Q: What surface of the target, an abasic site processing protein from Actinomycetota, does this binder cover?

A: Mostly loops, with aromatic and small polar residues beside a cluster of charges. The binder, a 63-residue miniprotein, lays two helices across them. All structures and effects here come from a prediction model, and real binding may differ.

Q: The target sequence is: MCGRFAATASIDEIATEFALVGVPERELNQSWNVAPTSDIYVIVEQRLEIMKWGLIPTWAKSGFTGANTINARSESVHEKPSFKSAFRARRCLIPATGYFEWATELGEYPSKQPFFIQRNDKKQLAMAGIYENGTAAIITKEAEGFLASIHHRMPLFLPKEDWQRWLDPKINDEVSARDLIRQGLTPESAELKAYPVSNQVNFTQNNDPSLLTKISLGEAQTLL

The starting binder, our initial working design, is: NEIEEDREELRNMREDLEEMFEDILEEAEEGGDPELLRMMMISYVYYYMAFLEFVEELIRKMQ

Computed backbone of the complex, before any changes:
């Protein structure tokens, strides 16, 4: 499950990088530790909006938390009752400074070692997403390359040439929407790096820049 | 074909439930946040209730 990321960019930085023409009136607090059910920035067409992370389907009863619907698997998003309606017509991008994954077993690292993954050029990750009534989910795929050694899933990242089609609400039939995913291999996965960080990120109440500080193998083995 | 559509939807809901449960297990195995696990279990239960309501509707169609 892709369940943690960093969102440290300002509204102005995001709007510039994604060429947006509209932004929300309020600004979210900078976070190095965005957790499920938090408010997040979401790009819809050419606008930046704030939504809750954890998609709540229109048919859901009022007690549904959205905590199980923070991710949608690209392999089945078109057919799953939780996601298929949103996928057809309400696609978005979710900007991230980078994301975290826990490696259950990797080399000499301790079990469940957290890693931070970000672009080499430090630009925002553009995670593919879907939304429903102010709630959103991140689309995931089977991990590729070195990321597979960390965790078997990764967010579906979209390069700039795919953004316009992905965000186009006029693409709203089942077949056309499914074709968007079949072309969703991202060359940007080859431009990512990963490094180990402190397990302090495990505690969702922690929120400071030190959560992105690289640690050595020796430090990882000492800290837990 | 409405019968095939209903069967496909029922199967898709069952598969969605299975994935939600596996996600809960994975979070628990990774030393998951207790509050997140609680919210995931609540969502699972509400989805399961929606599944049962769909089954009941299909049974009514047979009558």
């Amino acid at each position: 499950m892709c369940g943690r990321f960093a969102a440290t960019a300002s509204i102005d930085e995001i709007a510039t990088e994604f060429a947006l023409v509209g932004v929300p009136e309020r600004e979210l607090n900078q976070s190095w530790n965005v957790a499920p059910t938090s408010d997040i920035y979401v790009i819809v067409e050419q606008r930046l909006e704030i939504m809750k992370w954890g998609l709540i389907p229109t048919w859901a009863k009022s007690g549904f938390t959205g905590a199980n619907t923070i991710n949608a698997r690209s392999e089945s998003v078109h057919e799953k009752p939780s996601f298929k309606s949103a996928f057809r017509a309400r696609r978005c991008l979710i900007p991230a400074t980078g994301y975290f994954e826990w490696a259950t077993e990797l080399g000499e690292y301790p079990s469940k070692q957290p890693f931070f993954i970000q672009r080499n050029d430090k630009k925002q990750l553009a995670m593919a997403g879907i939304y429903e009534n102010g709630t959103a989910a991140i689309i995931t795929k089977e991990a590729e390359g070195f990321l597979a050694s960390i965790h078997h899933r990764m967010p579906l990242f979209l390069p700039k040439e795919d953004w316009q089609r992905w965000l186009d609400p006029k693409i709203n039939d089942e077949v056309s929407a499914r074709d968007l995913i079949r072309q969703g291999l991202t060359p940007e996965s080859a431009e990512l790096k990963a490094y180990p960080v402190s397990n302090q990120v495990n505690f969702t109440q922690n929120n400071d820049p030190s959560l992105l500080t690289k640690i050595s193998l020796g430090e990882a083995q000492t800290l837990l | 074909n409405e019968i095939e559509e209903d069967r496909e939807e029922l199967r898709n809901m069952r598969e969605d439930l299975e994935e939600m449960f596996e996600d809960i297990l994975e979070e628990a195995e990774e030393g998951g946040d207790p509050e997140l696990l609680r919210m995931m279990m609540i969502s699972y239960v509400y989805y399961y209730m929606a599944f049962l309501e769909f089954v009941e509707e299909l049974i009514r169609k047979m009558q």

The first candidate swaps binder residues that meet both kinds of surface. E19 forms salt bridges with the target's R73 and K80, and Y47 rests on its W59 and F64. Is binding gained or reduced with E19Q/Y47K?

A: Greatly reduced, in the prediction, and the binder finds no reliable placement. Losing either the acid's charge or the aromatic packing could be responsible.

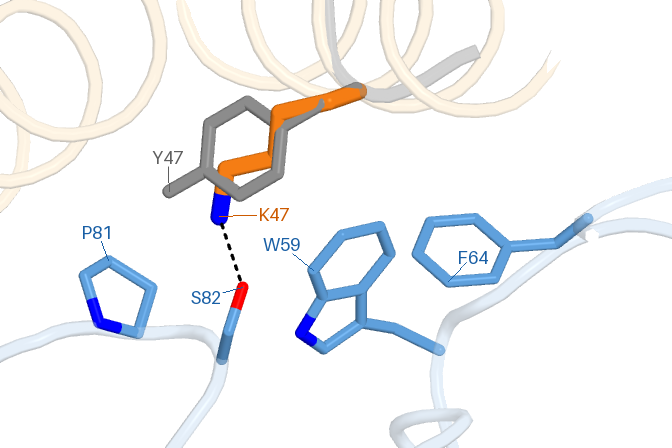
Y47K near the target's W59 and F64, with the old side chain gray, the new one orange and target residues blue. Dashes in these pictures mark polar contacts in a single prediction; a bond that most other predictions lack is treated as absent in the text.

Q: S43 lies on the target's F64 and hydrogen-bonds to T65 and G66, while Y46 covers its K61, G63 and F64. R7 has no steady partner, and E26 only grazes the target. True or false: R7A/E26A/S43G/Y46K would cost some binding.

A: False; predicted binding is about level, so we keep the starting design. The binder shifts, with K46 against the target's T65 and G43 just brushing T65 and N68. Binder E9 trades its salt bridge to K84 for one to K61, so new contacts may offset those lost.

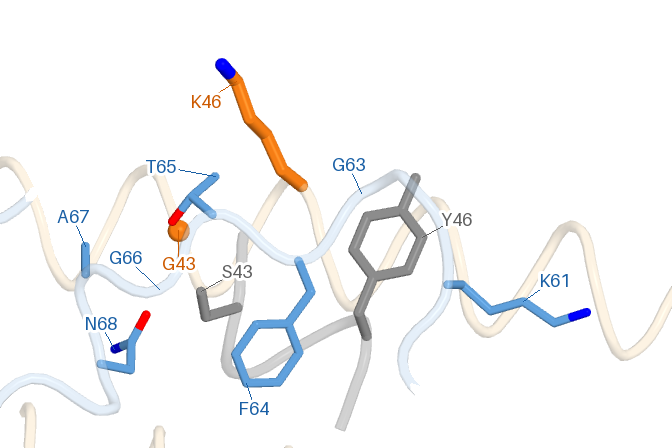
S43G/Y46K beside the target's K61, F64, T65 and N68.

Q: E19 has its salt bridges, and E26 skims the target's M1, H151 and H152. Does E19T/E26L make the binder stick better?

A: No, modelled binding is worse. T19 hardly reaches the target's K80, and L26 hardly reaches R73. The lost charge pairing is the likeliest cause, though neither swap appears alone.

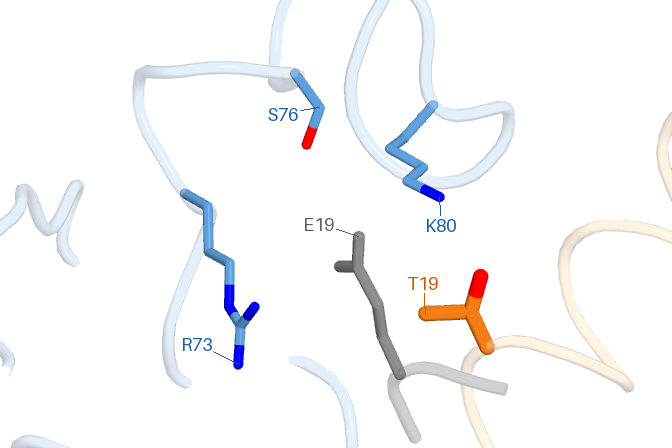
E19T with the target's R73, S76 and K80.

Q: D33, in the binder's loop, grazes the target's T204, and E53, on the second helix, pairs with its K61. Does D33Y/E53D give the target a stronger partner?

A: No, a far weaker one is predicted, with no trustworthy arrangement of the complex. A bulky ring in the loop or a shorter acid could be at fault, but there are no contacts to judge by.

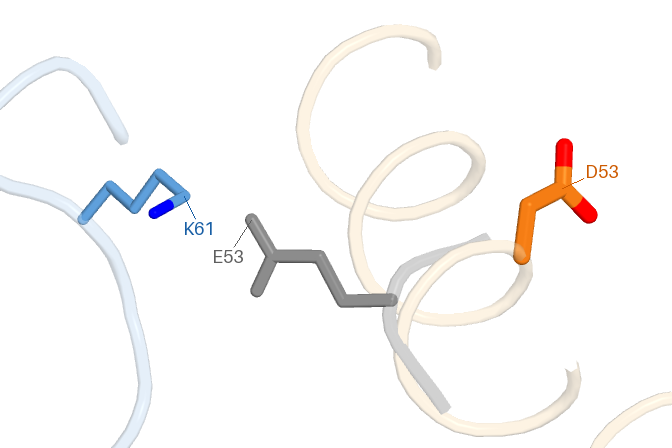
E53D near the target's K61, with the variant laid onto the earlier design's pose.

Q: On the first helix, M13 touches the target's P81, D16 contacts K80, P81 and S82, M20 meets N68, and E30 skims K112 and H151. Suppose M13F/D16Y/M20F/E30H were introduced. What would happen?

A: Binding is expected to weaken. The binder moves, putting F13 on the target's K61, Y16 on W59, F64 and N68, F20 on N68, and H30 by H151 and H152. The added rings may displace the helix, since binder E9 and N12 lose their bonds to K84 and E79.

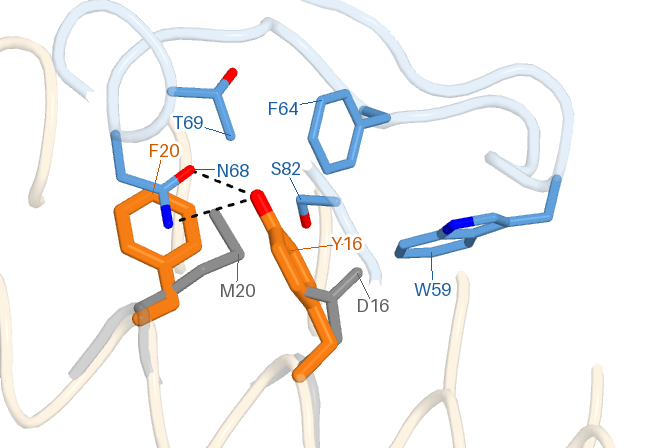
D16Y/M20F near the target's W59, F64 and N68, with the old binder laid onto the new pose.

Q: Y46 and Y47 share the target's F64, with Y46 also on K61 and G63, and Y47 on W59. Is binding gained or reduced with Y46F/Y47E?

A: Sharply reduced, the model says, with no dependable placement. Y46F removes only a hydroxyl, so I suspect Y47E, which puts a charge where a ring met other rings.

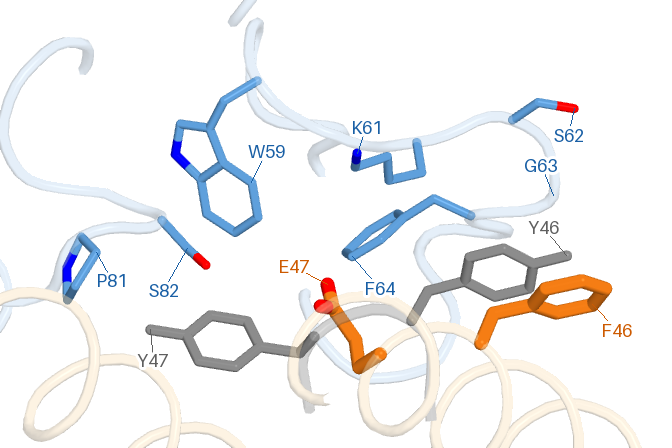
Y46F/Y47E by the target's W59, K61 and F64.

Q: E15 pairs with the target's K80 but also sits near its acidic E79. True or false: E15D would cost some binding.

A: False; computed binding is retained, without a gain that would justify keeping the swap. The shorter D15 scarcely reaches K80. Losing that attraction may be balanced by less repulsion from E79.

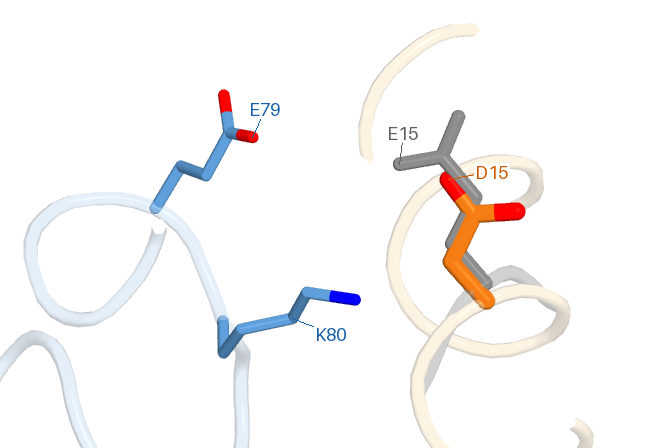
E15D beside the target's E79 and K80.

Q: L36 rests on the target's P36, and Y47 on its W59 and F64. Does L36Q/Y47S improve the grip?

A: No, predicted binding is much worse. Q36 still meets P36, but S47 makes only faint contact with the aromatic pair. Serine probably cannot fill the tyrosine's space, although the more polar residue at 36 may contribute.

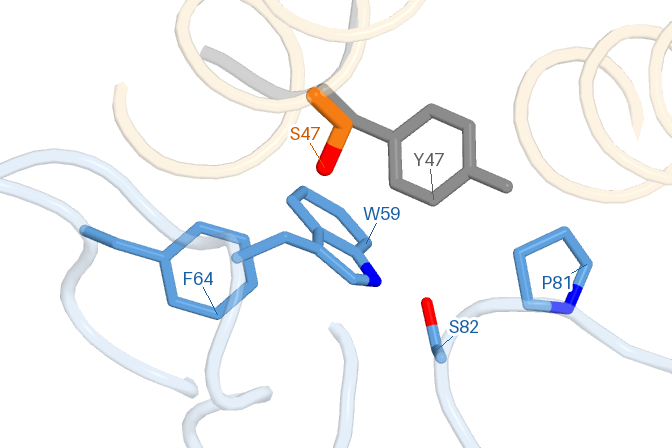
Y47S facing the target's W59 and F64.

Q: M39 lies against the target's T37 and T65, with a backbone hydrogen bond to T65. I24 brushes its N68, and E26 and E30 are marginal contacts. Would I24R/E26Q/E30P/M39W make a stronger partner?

A: No, a much weaker one in the model, which cannot place it with confidence. Proline may disrupt the first helix, or tryptophan may crowd the threonines; this candidate cannot separate the causes.

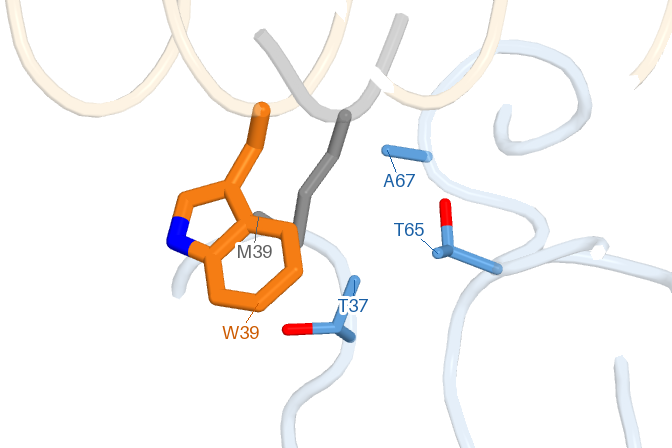
M39W with the target's T37, T65 and A67.

Q: D33 only just touches the target's T204. Suppose D33R were introduced alone?

A: Predicted binding weakens. R33 brings a positive charge near the target's R4, so repulsion is plausible, and binder M49 also loses contact with K61. A small acid seems to suit this spot better.

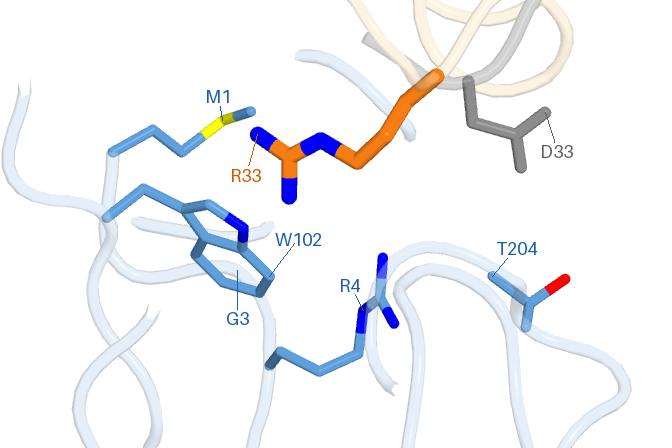
D33R near the target's R4, W102 and T204.

Q: E8 sits near the target's like-charged E79, and N12 bonds to that residue's backbone and touches P81. M20 meets the target's N68, and A50 its W59. Is binding gained or reduced with E8K/N12L/M20F/A50D?

A: Gained, by the prediction, and this becomes the working design. K8 forms a salt bridge with E79, L12 lies along the target's E79, K80 and P81, and F20 covers N68 and T69. D50 stays against W59 and pairs with K61. Better charge matching and broader packing probably help, but no single swap can take the credit.

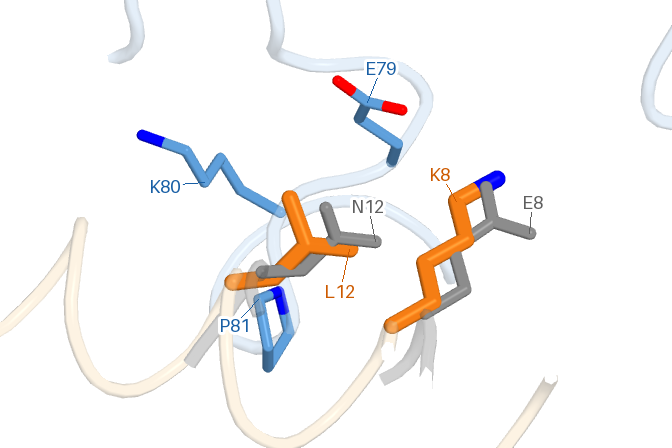
E8K/N12L against the target's E79, K80 and P81.

Q: Now L12 spans the target's E79 to P81, and E15 grazes K80. S43 still bonds to T65 and G66, and Y47 rests on W59 and F64. True or false: L12V/E15W/S43H/Y47F would cost some binding.

A: True, a large loss is predicted. F47 keeps the aromatic contacts, H43 bonds to the target's N68, and V12 and W15 touch P81. But the binder shifts, and its K8 and E9 lose their salt bridges. Extra bulk at 43 or 15 may force that move.

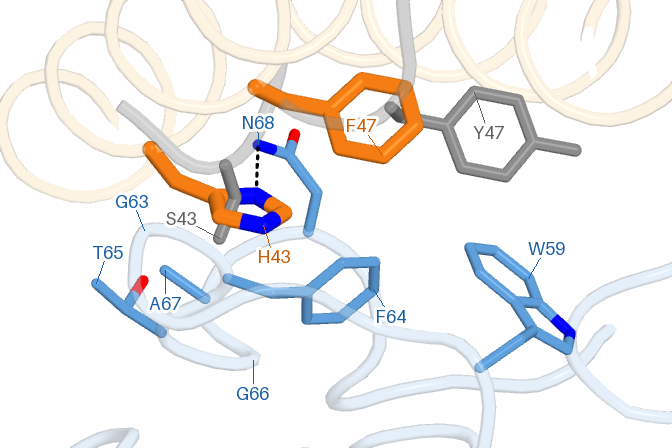
S43H/Y47F beside the target's W59, F64, T65 and N68.

Q: S43 touches the target's F64 and hydrogen-bonds to T65 and the neighbouring backbone. Does S43G alone make the binder stick better?

A: Yes, modelled binding improves, and the swap is carried forward. G43 itself makes little contact, but the backbone of binder M40 now bonds to the target's N68, and M13 reaches W59. D50 exchanges its salt bridge with K61 for a backbone hydrogen bond. Removing the side chain may let the helix settle against the loop, a benefit the earlier candidate's other swaps could have masked.

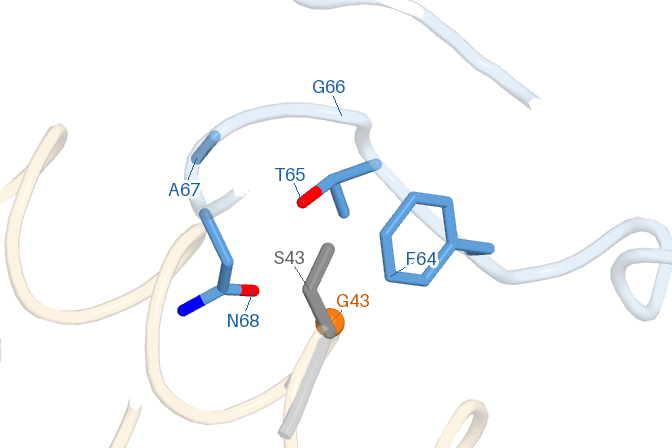
S43G next to the target's F64, T65 and N68.

Q: G43 skims that loop, E9 contacts the target's P81 and pairs with K84, M49 lies on K61, and E29 has no steady partner. Does E9Y/E29K/G43Q/M49D offer the target a stronger partner?

A: No, a far weaker one is expected. Q43 hydrogen-bonds extensively along the target's T65 to T69, yet binder Y44 loses its backbone bond to N68. Y9 keeps P81 without the salt bridge, D49 lets go of K61, and K29 remains unengaged. Those losses, perhaps with crowding at 43, seem to outweigh the new bonds.

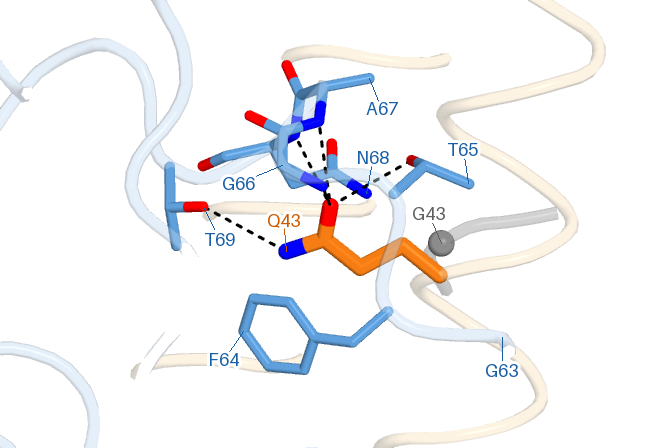
G43Q along the target's loop from G63 to T69.

Q: E30 now rests on the target's K112, and E53 pairs with its K61. Suppose E30M/E53D were introduced?

A: Binding is predicted to improve, and both swaps join the working design. M30 lies against the target's W102 and N202, while D53 keeps the salt bridge. Methionine against a tryptophan ring is a plausible source of the gain, though it is not isolated. This also points to D33Y as the likelier problem in the earlier pairing with E53D, albeit on a different background.

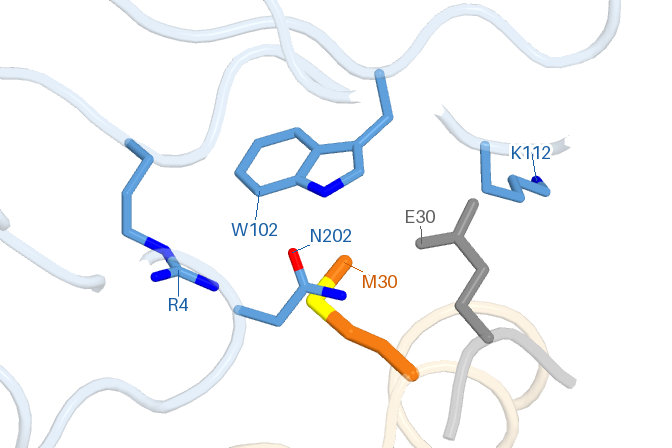
E30M near the target's W102, K112 and N202.

Q: Which design comes out best overall?

A: That one, carrying E8K/N12L/M20F/E30M/S43G/A50D/E53D. Its predicted binding is far better than the starting design's, and its interface is modelled with confidence.

Its sequence is: NEIEEDRKELRLMREDLEEFFEDILEEAEMGGDPELLRMMMIGYVYYYMDFLDFVEELIRKMQ

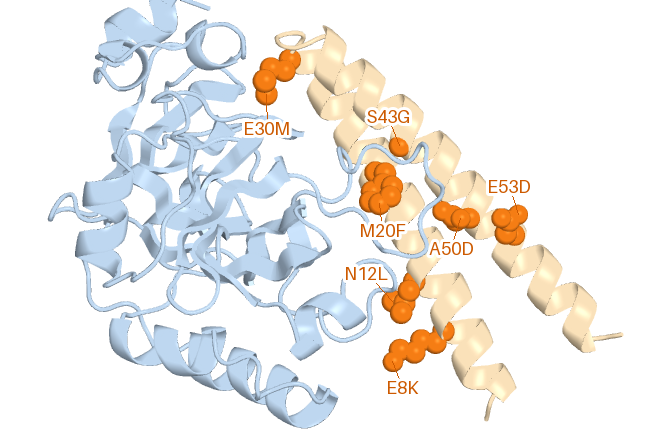
The whole final complex, with the target pale blue, the binder pale orange and side chains that differ from the start as orange spheres.

Q: What does this target want from a binder?

A: The predictions favor a second helix that fits closely against the target's loop from W59 to T69. That means Y47 on W59 and F64, Y46 and M39 alongside, glycine at 43, and acids at 50 and 53 facing K61.

On the first helix, they favor complementary charges: lysine at 8 for the target's E79, and acids at 9 and 19 for K84 and R73. Nonpolar side chains at 12, 20 and 30 cover the target's P81, N68 and W102, while D33 in the binder's loop bonds to T204. Position 15 accepts either acid.

They disfavor a positive charge at 33. They also argue against replacing Y47, removing the acid at 19 or putting bulk at 43, although those swaps always come with others.